Engineer: The target is an HMA domain-containing protein from Candidatus Magasanikbacteria: MFTKQFRITNIECHSCVGLSTDVLKDLPGVTDVQIDQKTGAASLTSEHEIPWADIHKALEEVGKTSEEIANT

The starting antibody Fv, numbered sequentially along each chain, is: VH: EVQLVESGGGLVQPGGSLRLSCAASGYTFGWYKIHWVRQAPGKGLEWVGYNEPRYDITNYNEKFKGRFTISSDKSKNTAYLQMNSLRAEDTAVYYCSRGYLSVGFFYWGQGTLVTVSS VL: DIQMTQSPSSLSASVGDRVTITCRASQAISDRLAWYQQKPGKAPKLLIYSASNLRTGVPSRFSGSGSGTDFTLTISSLQPEDFATYYCQELYGLPFTFGQGTKVEIK

Folding the sequences together gives this model.
């Protein structure tokens, strides 16, 4: 199992968490997504490593800005 | 940029077969589902099904199950719609689309016309 | 299967008009609804996803609202490029179904 840490920098409401979770869980092999609404701190757990570019792109398509947290 | 290009449409007789292709570019093909949607002339949109290329998971609108097969080839970044036992009511423009299951279809090809006529 | 009913089926309007299109689902679908615009000879274009989220690049005169069974697409001030057919789509359950469409025509 692989875990990616990142932050969603424009989370402002509960529905933003749900939307971001929906698109990230649609990526193949994702088993868990955790997003802290107040800070935007997030993690994604998957069966295989998903490149940051693909995580960032999925969020961007639904209007979310994000930054990778190092230690991958 | 994400691009989807359908091909393979044409004129076919009832009972015939046709294979449509959806060539994808501008993204990592295996991470996203490819949907097929059709539109009969002057009519609305109808979802056919999708393929998820990484795990080769396919779901069909039951209306087409048995006659239509959806697949993909990751080495060619291409999705396919195999249509068999075609009928006049299958006449439509066929689109491929990329989207998220609970959100929406963000990218569409230009469509390819299939005409089933004797 | 979930059935999606759009209202009206067509309408005539002038540039500058406020246009409202409704979509009703045969069962509750939460916020799992998208709106598309389609011009003749072109593929559909996503306008609104998850009932109320405006896709990047879509003009702010478009807005969506609703949840559950009743949904609305609003164009606050109709422009010449907005004459098209509009479709809603539920993304709650397979098969994903579209409304029958609403054609918006110039008066």
């Amino acid at each position: 199992m692989f875990t990616k840490q990142f932050r969603i920098t424009n989370i402002e409401c509960h529905s933003c968490v749900g939307l971001s979770t929906d698109v990230l869980k649609d990526l193949p092999g994702v088993t868990d997504v955790q997003i802290d609404q107040k800070t935007g701190a997030a993690s994604l757990t998957s069966e295989h490593e998903i490149p940051w570019a693909d995580i960032h792109k999925a969020l961007e398509e639904v209007g979310k800005t994000s930054e990778e947290i190092a230690n991958t | 940029e994400v691009q989807l290009v359908e091909s393979g449409g044409g004129l076919v007789q009832p009972g015939g077969s046709l294979r449509l292709s959806c060539a994808a570019s501008g993204y990592t093909f295996g991470w996203y589902k490819i949907h097929w949607v059709r539109q009969a002339p002057g009519k609305g949109l109808e979802w056919v099904g999708y393929n998820e290329p990484r795990y080769d998971i396919t779901n069909y609108n039951e209306k087409f199950k048995g006659r239509f097969t959806i697949s993909s080839d990751k080495s060619k970044n291409t999705a396919y719609l195999q249509m068999n036992s075609l009928r006049a009511e299958d006449t439509a423009v066929y689109y491929c689309s990329r989207g998220y299951l609970s959100v929406g279809f963000f990218y569409w090809g230009q469509g390819t016309l299939v005409t089933v006529s004797s | 299967d979930i059935q999606m009913t759009q209202s009206p089926s067509s309408l005539s309007a002038s540039v500058g008009d406020r246009v409202t299109i409704t979509c009703r689902a045969s069962q509750a679908i939460s916020d799992r609804l998208a709106w598309y615009q389609q011009k003749p000879g072109k593929a559909p274009k996503l306008l609104i996803y998850s009932a109320s989220n405006l896709r990047t690049g879509v003009p702010s005169r478009f807005s969506g609202s609703g949840s559950g069974t009743d949904f609305t697409l609003t164009i606050s001030s109709l422009q010449p490029e907005d004459f098209a057919t509009y479709y809603c789509q539920e993304l709650y359950g397979l098969p994903f179904t579209f409304g029958q469409g609403t054609k918006v025509e110039i008066k």

Analyst: Every structure and binding outcome here comes from prediction, not measurement.

Engineer: The first step is VH p.Gly99Val, at a CDR-H3 glycine that grazes target Asp26. What happens?

Analyst: It is expected to reduce affinity sharply, so glycine stays. No reliable binding pose emerges; perhaps the loop has no room for a branched side chain.

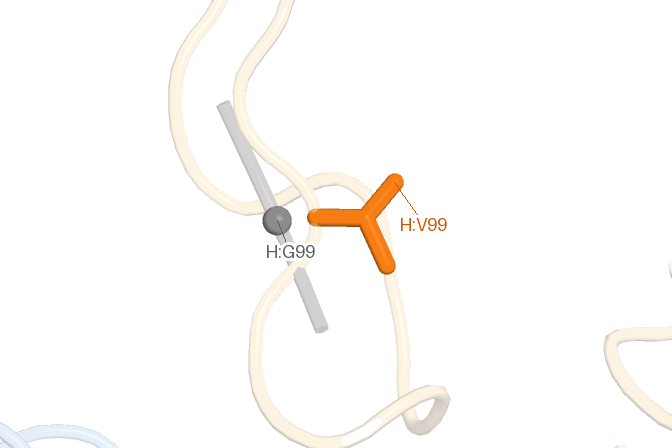
VH p.Gly99Val is overlaid on the earlier pose, old side chain gray and new orange, with no target residue (blue in other close-ups) near enough to draw. These views use one predicted model apiece and draw its polar contacts as dashes; some don't hold up in repeat predictions, and the text doesn't count them.

Engineer: VH Tyr107 in CDR-H3 rests against target Glu61 and hydrogen-bonds to it. What about p.Tyr107Lys?

Analyst: The model finds it less likely to bind, so tyrosine remains. Lysine hardly reaches Glu61, and its positive charge may sit poorly near target Lys57.

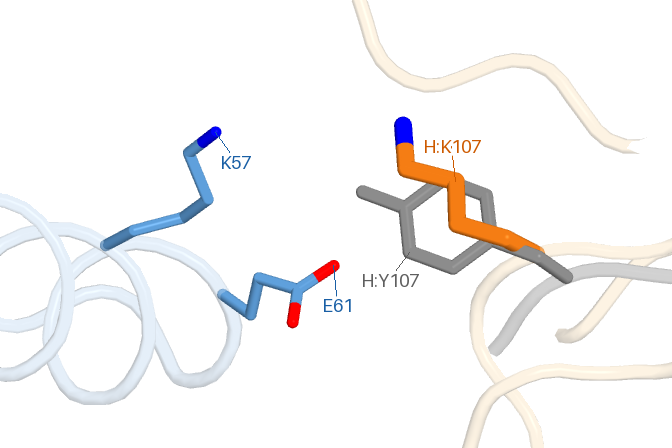
VH p.Tyr107Lys is shown with target Lys57 and Glu61.

Engineer: And VH p.Gly99Arg, back at the glycine grazing target Asp26?

Analyst: Binding is far less likely, by the model, and again no pose is trustworthy. Two such different replacements suggest the loop needs glycine's small size or flexibility.

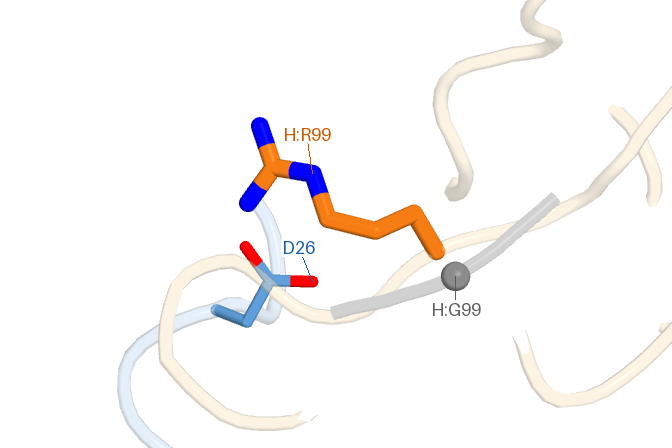
VH p.Gly99Arg is shown with target Asp26.

Engineer: VH Ser102 in CDR-H3 just brushes target Asp22. How does p.Ser102Arg fare?

Analyst: It is expected to enhance affinity and enters the working design. Arginine lies against Asp22, while VH Tyr100 loses contact with target Ala58. Positive charge may suit this acidic patch, though no new salt bridge appears.

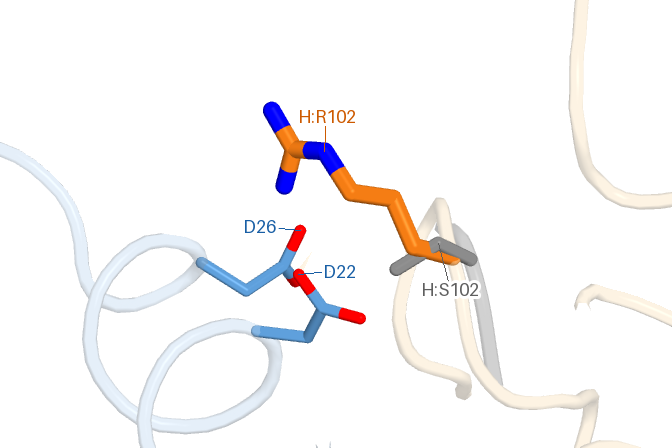
VH p.Ser102Arg is shown with target Asp22 and Asp26.

Engineer: VH Trp31 in CDR-H1 covers target Pro28, Ile50, Pro51 and Asp54, and hydrogen-bonds to Asp54. What does p.Trp31Leu do?

Analyst: By the model it is more likely to bind, so it carries forward. Leucine keeps only the packing against Asp54. The contacts do not explain the gain, though the bulky ring may have been an awkward fit.

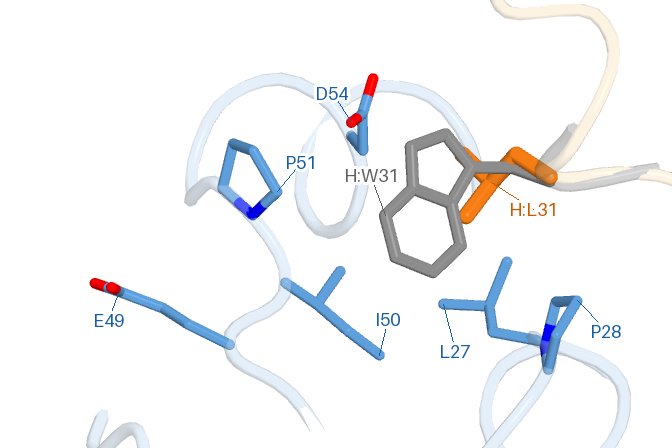
VH p.Trp31Leu is shown with target residues including Pro28, Ile50, Pro51 and Asp54.

Engineer: VH Arg54 in CDR-H2 touches target Pro28 and His48, with a hydrogen bond to the histidine. What about p.Arg54Tyr?

Analyst: Enhanced affinity is expected, and tyrosine joins the working design. It touches both residues without the hydrogen bond, while VH Tyr55 lets go of His48. VH Thr28 now hydrogen-bonds to target Asp54, VH Leu31 reaches target Pro28, and VH Tyr32 meets target Leu27. An aromatic ring may suit the proline and histidine rings and help CDR-H1 settle.

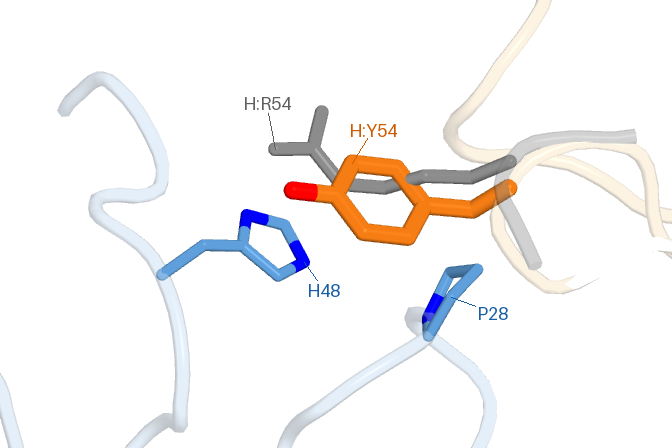
VH p.Arg54Tyr is shown with target Pro28 and His48.

Engineer: With VH Leu31 against target Pro28 and Asp54, what follows from p.Leu31Asp?

Analyst: That change is expected to reduce affinity, so leucine is kept. Aspartate still touches Asp54, bringing together negative charges that probably repel. Hydrogen bonds from VH Thr28 to target Asp54 and VH Tyr55 to target Glu47 vanish, although Tyr55 regains target His48.

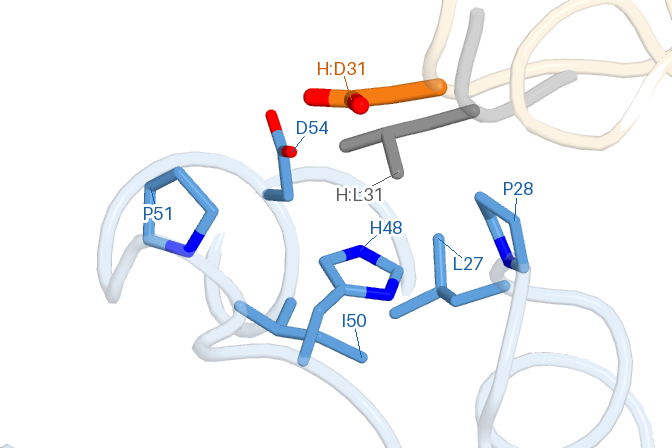
VH p.Leu31Asp is shown with target residues including Pro28 and Asp54.

Engineer: VH Gly26 in CDR-H1 makes no consistent target contact. Does p.Gly26Leu matter?

Analyst: Predicted affinity is about the same, and the change is not adopted. Leucine also stays clear of the target, which probably explains it.

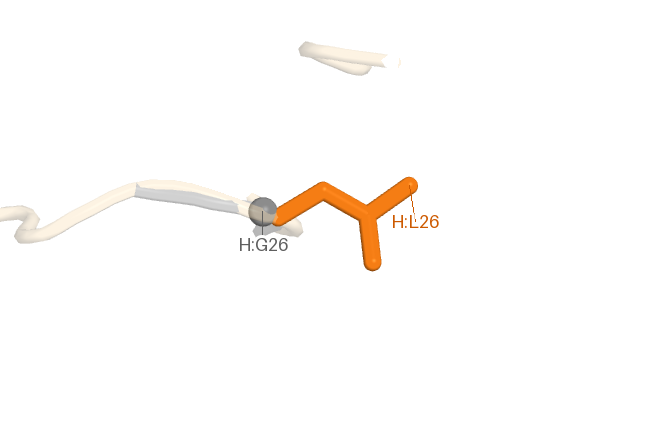
VH p.Gly26Leu is shown with no target residue near enough to draw.

Engineer: Its neighbor VH Tyr27 also lacks a lasting contact. What about p.Tyr27Gly?

Analyst: The model rates binding about as likely, so tyrosine stays. Glycine skims target Asp54, which gains hydrogen bonds from VH Tyr32 and the VH Thr28 backbone, but VH Arg98 loses its salt bridge to target Glu61. Gains and losses may cancel.

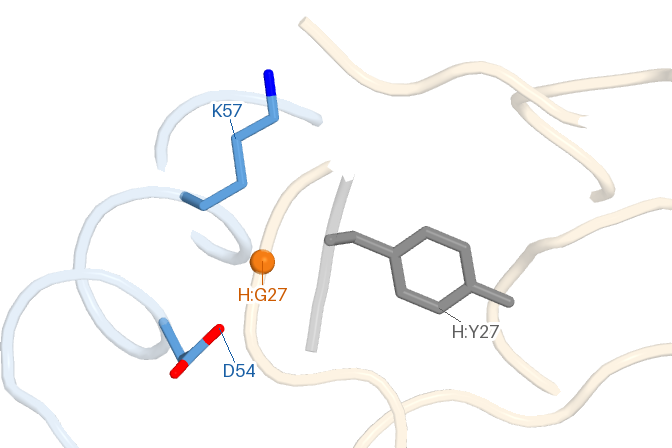
VH p.Tyr27Gly is shown with target Asp54 and Lys57.

Engineer: VH Lys33 in CDR-H1 forms a salt bridge with target Asp26 and hydrogen-bonds to its backbone. How does p.Lys33Tyr do?

Analyst: Reduced affinity is expected, and lysine is retained. Tyrosine scarcely meets Asp26, and VH Leu31 slips off target Pro28. VH Arg102 picks up a salt bridge and a backbone hydrogen bond to Asp26, but these apparently cannot replace the well-placed lysine.

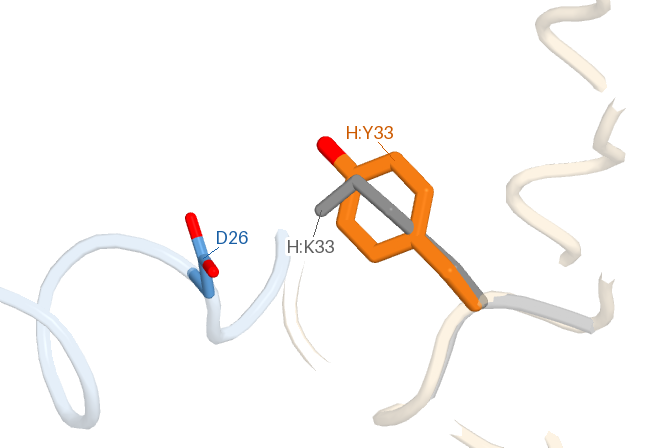
VH p.Lys33Tyr is shown with target Asp26.

Engineer: VH Val103 in CDR-H3 leans on target Leu19. And p.Val103Ile?

Analyst: Expected affinity hardly moves, so valine remains. Isoleucine keeps Leu19 and adds target Asp22, Val23 and Val62, while VH Leu101 stops packing against target Asp26. That loss may offset the broader contact.

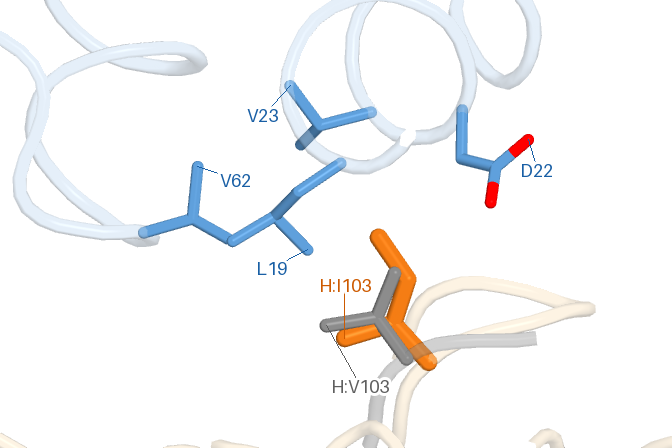
VH p.Val103Ile is shown with target Leu19, Asp22, Val23 and Val62.

Engineer: VH Gly30 in CDR-H1 lightly touches target Pro28. What comes of p.Gly30Val?

Analyst: It is about as likely to bind, by the model, and is set aside. Valine's contact is equally faint, suggesting a peripheral position.

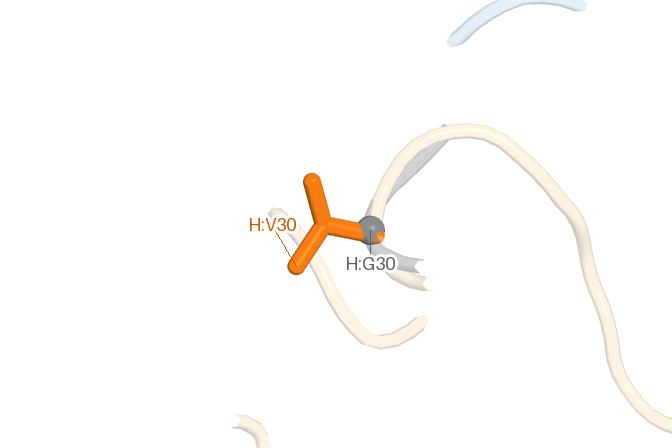
VH p.Gly30Val is shown with no target residue near enough to draw.

Engineer: In the framework, VL Tyr49 sits against target Leu19 and Val62 and hydrogen-bonds to the Val62 backbone. What about p.Tyr49Phe?

Analyst: No real shift in affinity is predicted, so the working design stands. Phenylalanine loses the hydrogen bond but keeps the packing, and VH Phe106 gains contact with Val62. The ring seems to matter more than its hydroxyl on this hydrophobic patch.

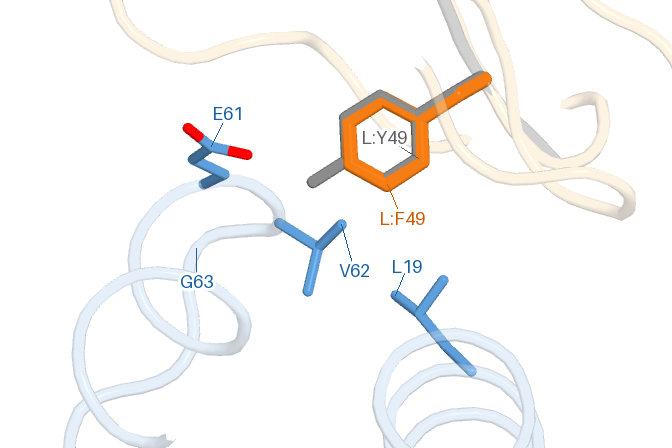
VL p.Tyr49Phe is shown with target Leu19, Glu61, Val62 and Gly63.

Engineer: VH Arg102 lies against target Asp22. What does p.Arg102Asp do?

Analyst: It leaves expected affinity roughly level, and arginine stays. Aspartate puts a like charge near Asp22, while VH Tyr100 regains target Ala58. The contacts do not clearly explain this tolerance; water may screen the charges.

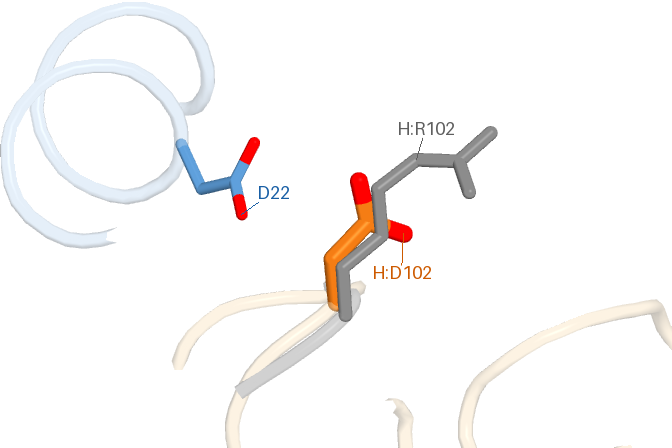
VH p.Arg102Asp is shown with target Asp22.

Engineer: VH Tyr107 still has its packing and hydrogen bond with target Glu61. How about p.Tyr107Asn?

Analyst: The model finds binding similarly likely, so tyrosine is kept. Asparagine only brushes Glu61, while VH Tyr54 gains a hydrogen bond to target His48 and VH Tyr100 touches target Ala58. Since both replacements give up the Glu61 contacts, lysine's penalty probably reflects its own charge or length.

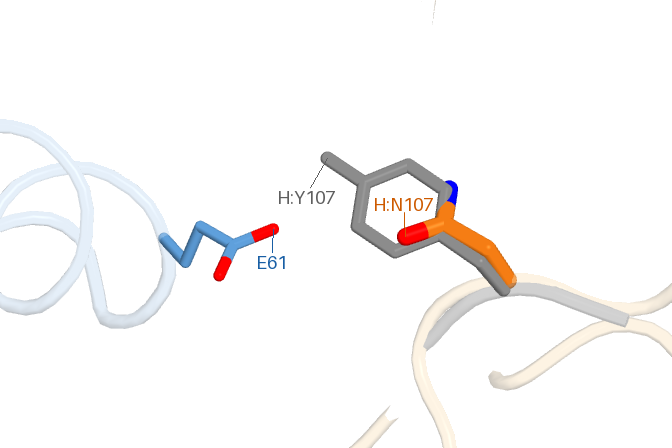
VH p.Tyr107Asn is shown with target Glu61.

Engineer: VH p.Arg102Ser restores serine where arginine touches target Asp22. What happens?

Analyst: Affinity is expected to stay about the same, so the working design keeps arginine. Serine again grazes Asp22, and VH Tyr100 recovers target Ala58. Arginine's earlier advantage is therefore uncertain, and may depend on the surrounding sequence.

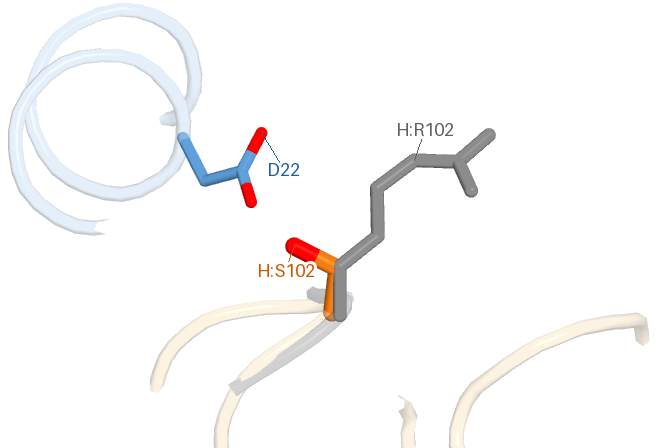
VH p.Arg102Ser is shown with target Asp22.

Engineer: Which design is best overall?

Analyst: The one with VH p.Trp31Leu, p.Arg54Tyr and p.Ser102Arg, which by the model is far more likely to bind than the start: VH: EVQLVESGGGLVQPGGSLRLSCAASGYTFGLYKIHWVRQAPGKGLEWVGYNEPYYDITNYNEKFKGRFTISSDKSKNTAYLQMNSLRAEDTAVYYCSRGYLRVGFFYWGQGTLVTVSS VL: DIQMTQSPSSLSASVGDRVTITCRASQAISDRLAWYQQKPGKAPKLLIYSASNLRTGVPSRFSGSGSGTDFTLTISSLQPEDFATYYCQELYGLPFTFGQGTKVEIK

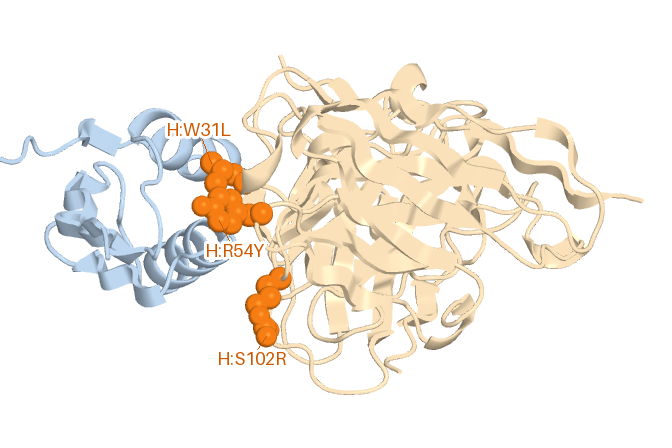
The whole final complex shows the target in pale blue, the binder in pale orange, and side chains that differ from the start as orange spheres.

Engineer: What does this target want from a binder?

Analyst: The predictions favor lysine at VH 33 to pair with target Asp26, tyrosine over arginine at VH 54 against target Pro28 and His48, and leucine over tryptophan at VH 31. They also favor glycine at VH 99, in a loop where VH Arg98 and Tyr100 engage target Glu61. Those two residues go untested, as does VL Arg32, which pairs with target Asp22.

Against target Leu19, they accept valine or isoleucine at VH 103 and tyrosine or phenylalanine at VL 49. VH 102 tolerates either charge or serine in the final design. They disfavor valine or arginine at VH 99, tyrosine at VH 33, lysine at VH 107, and a negative charge at VH 31 beside target Asp54.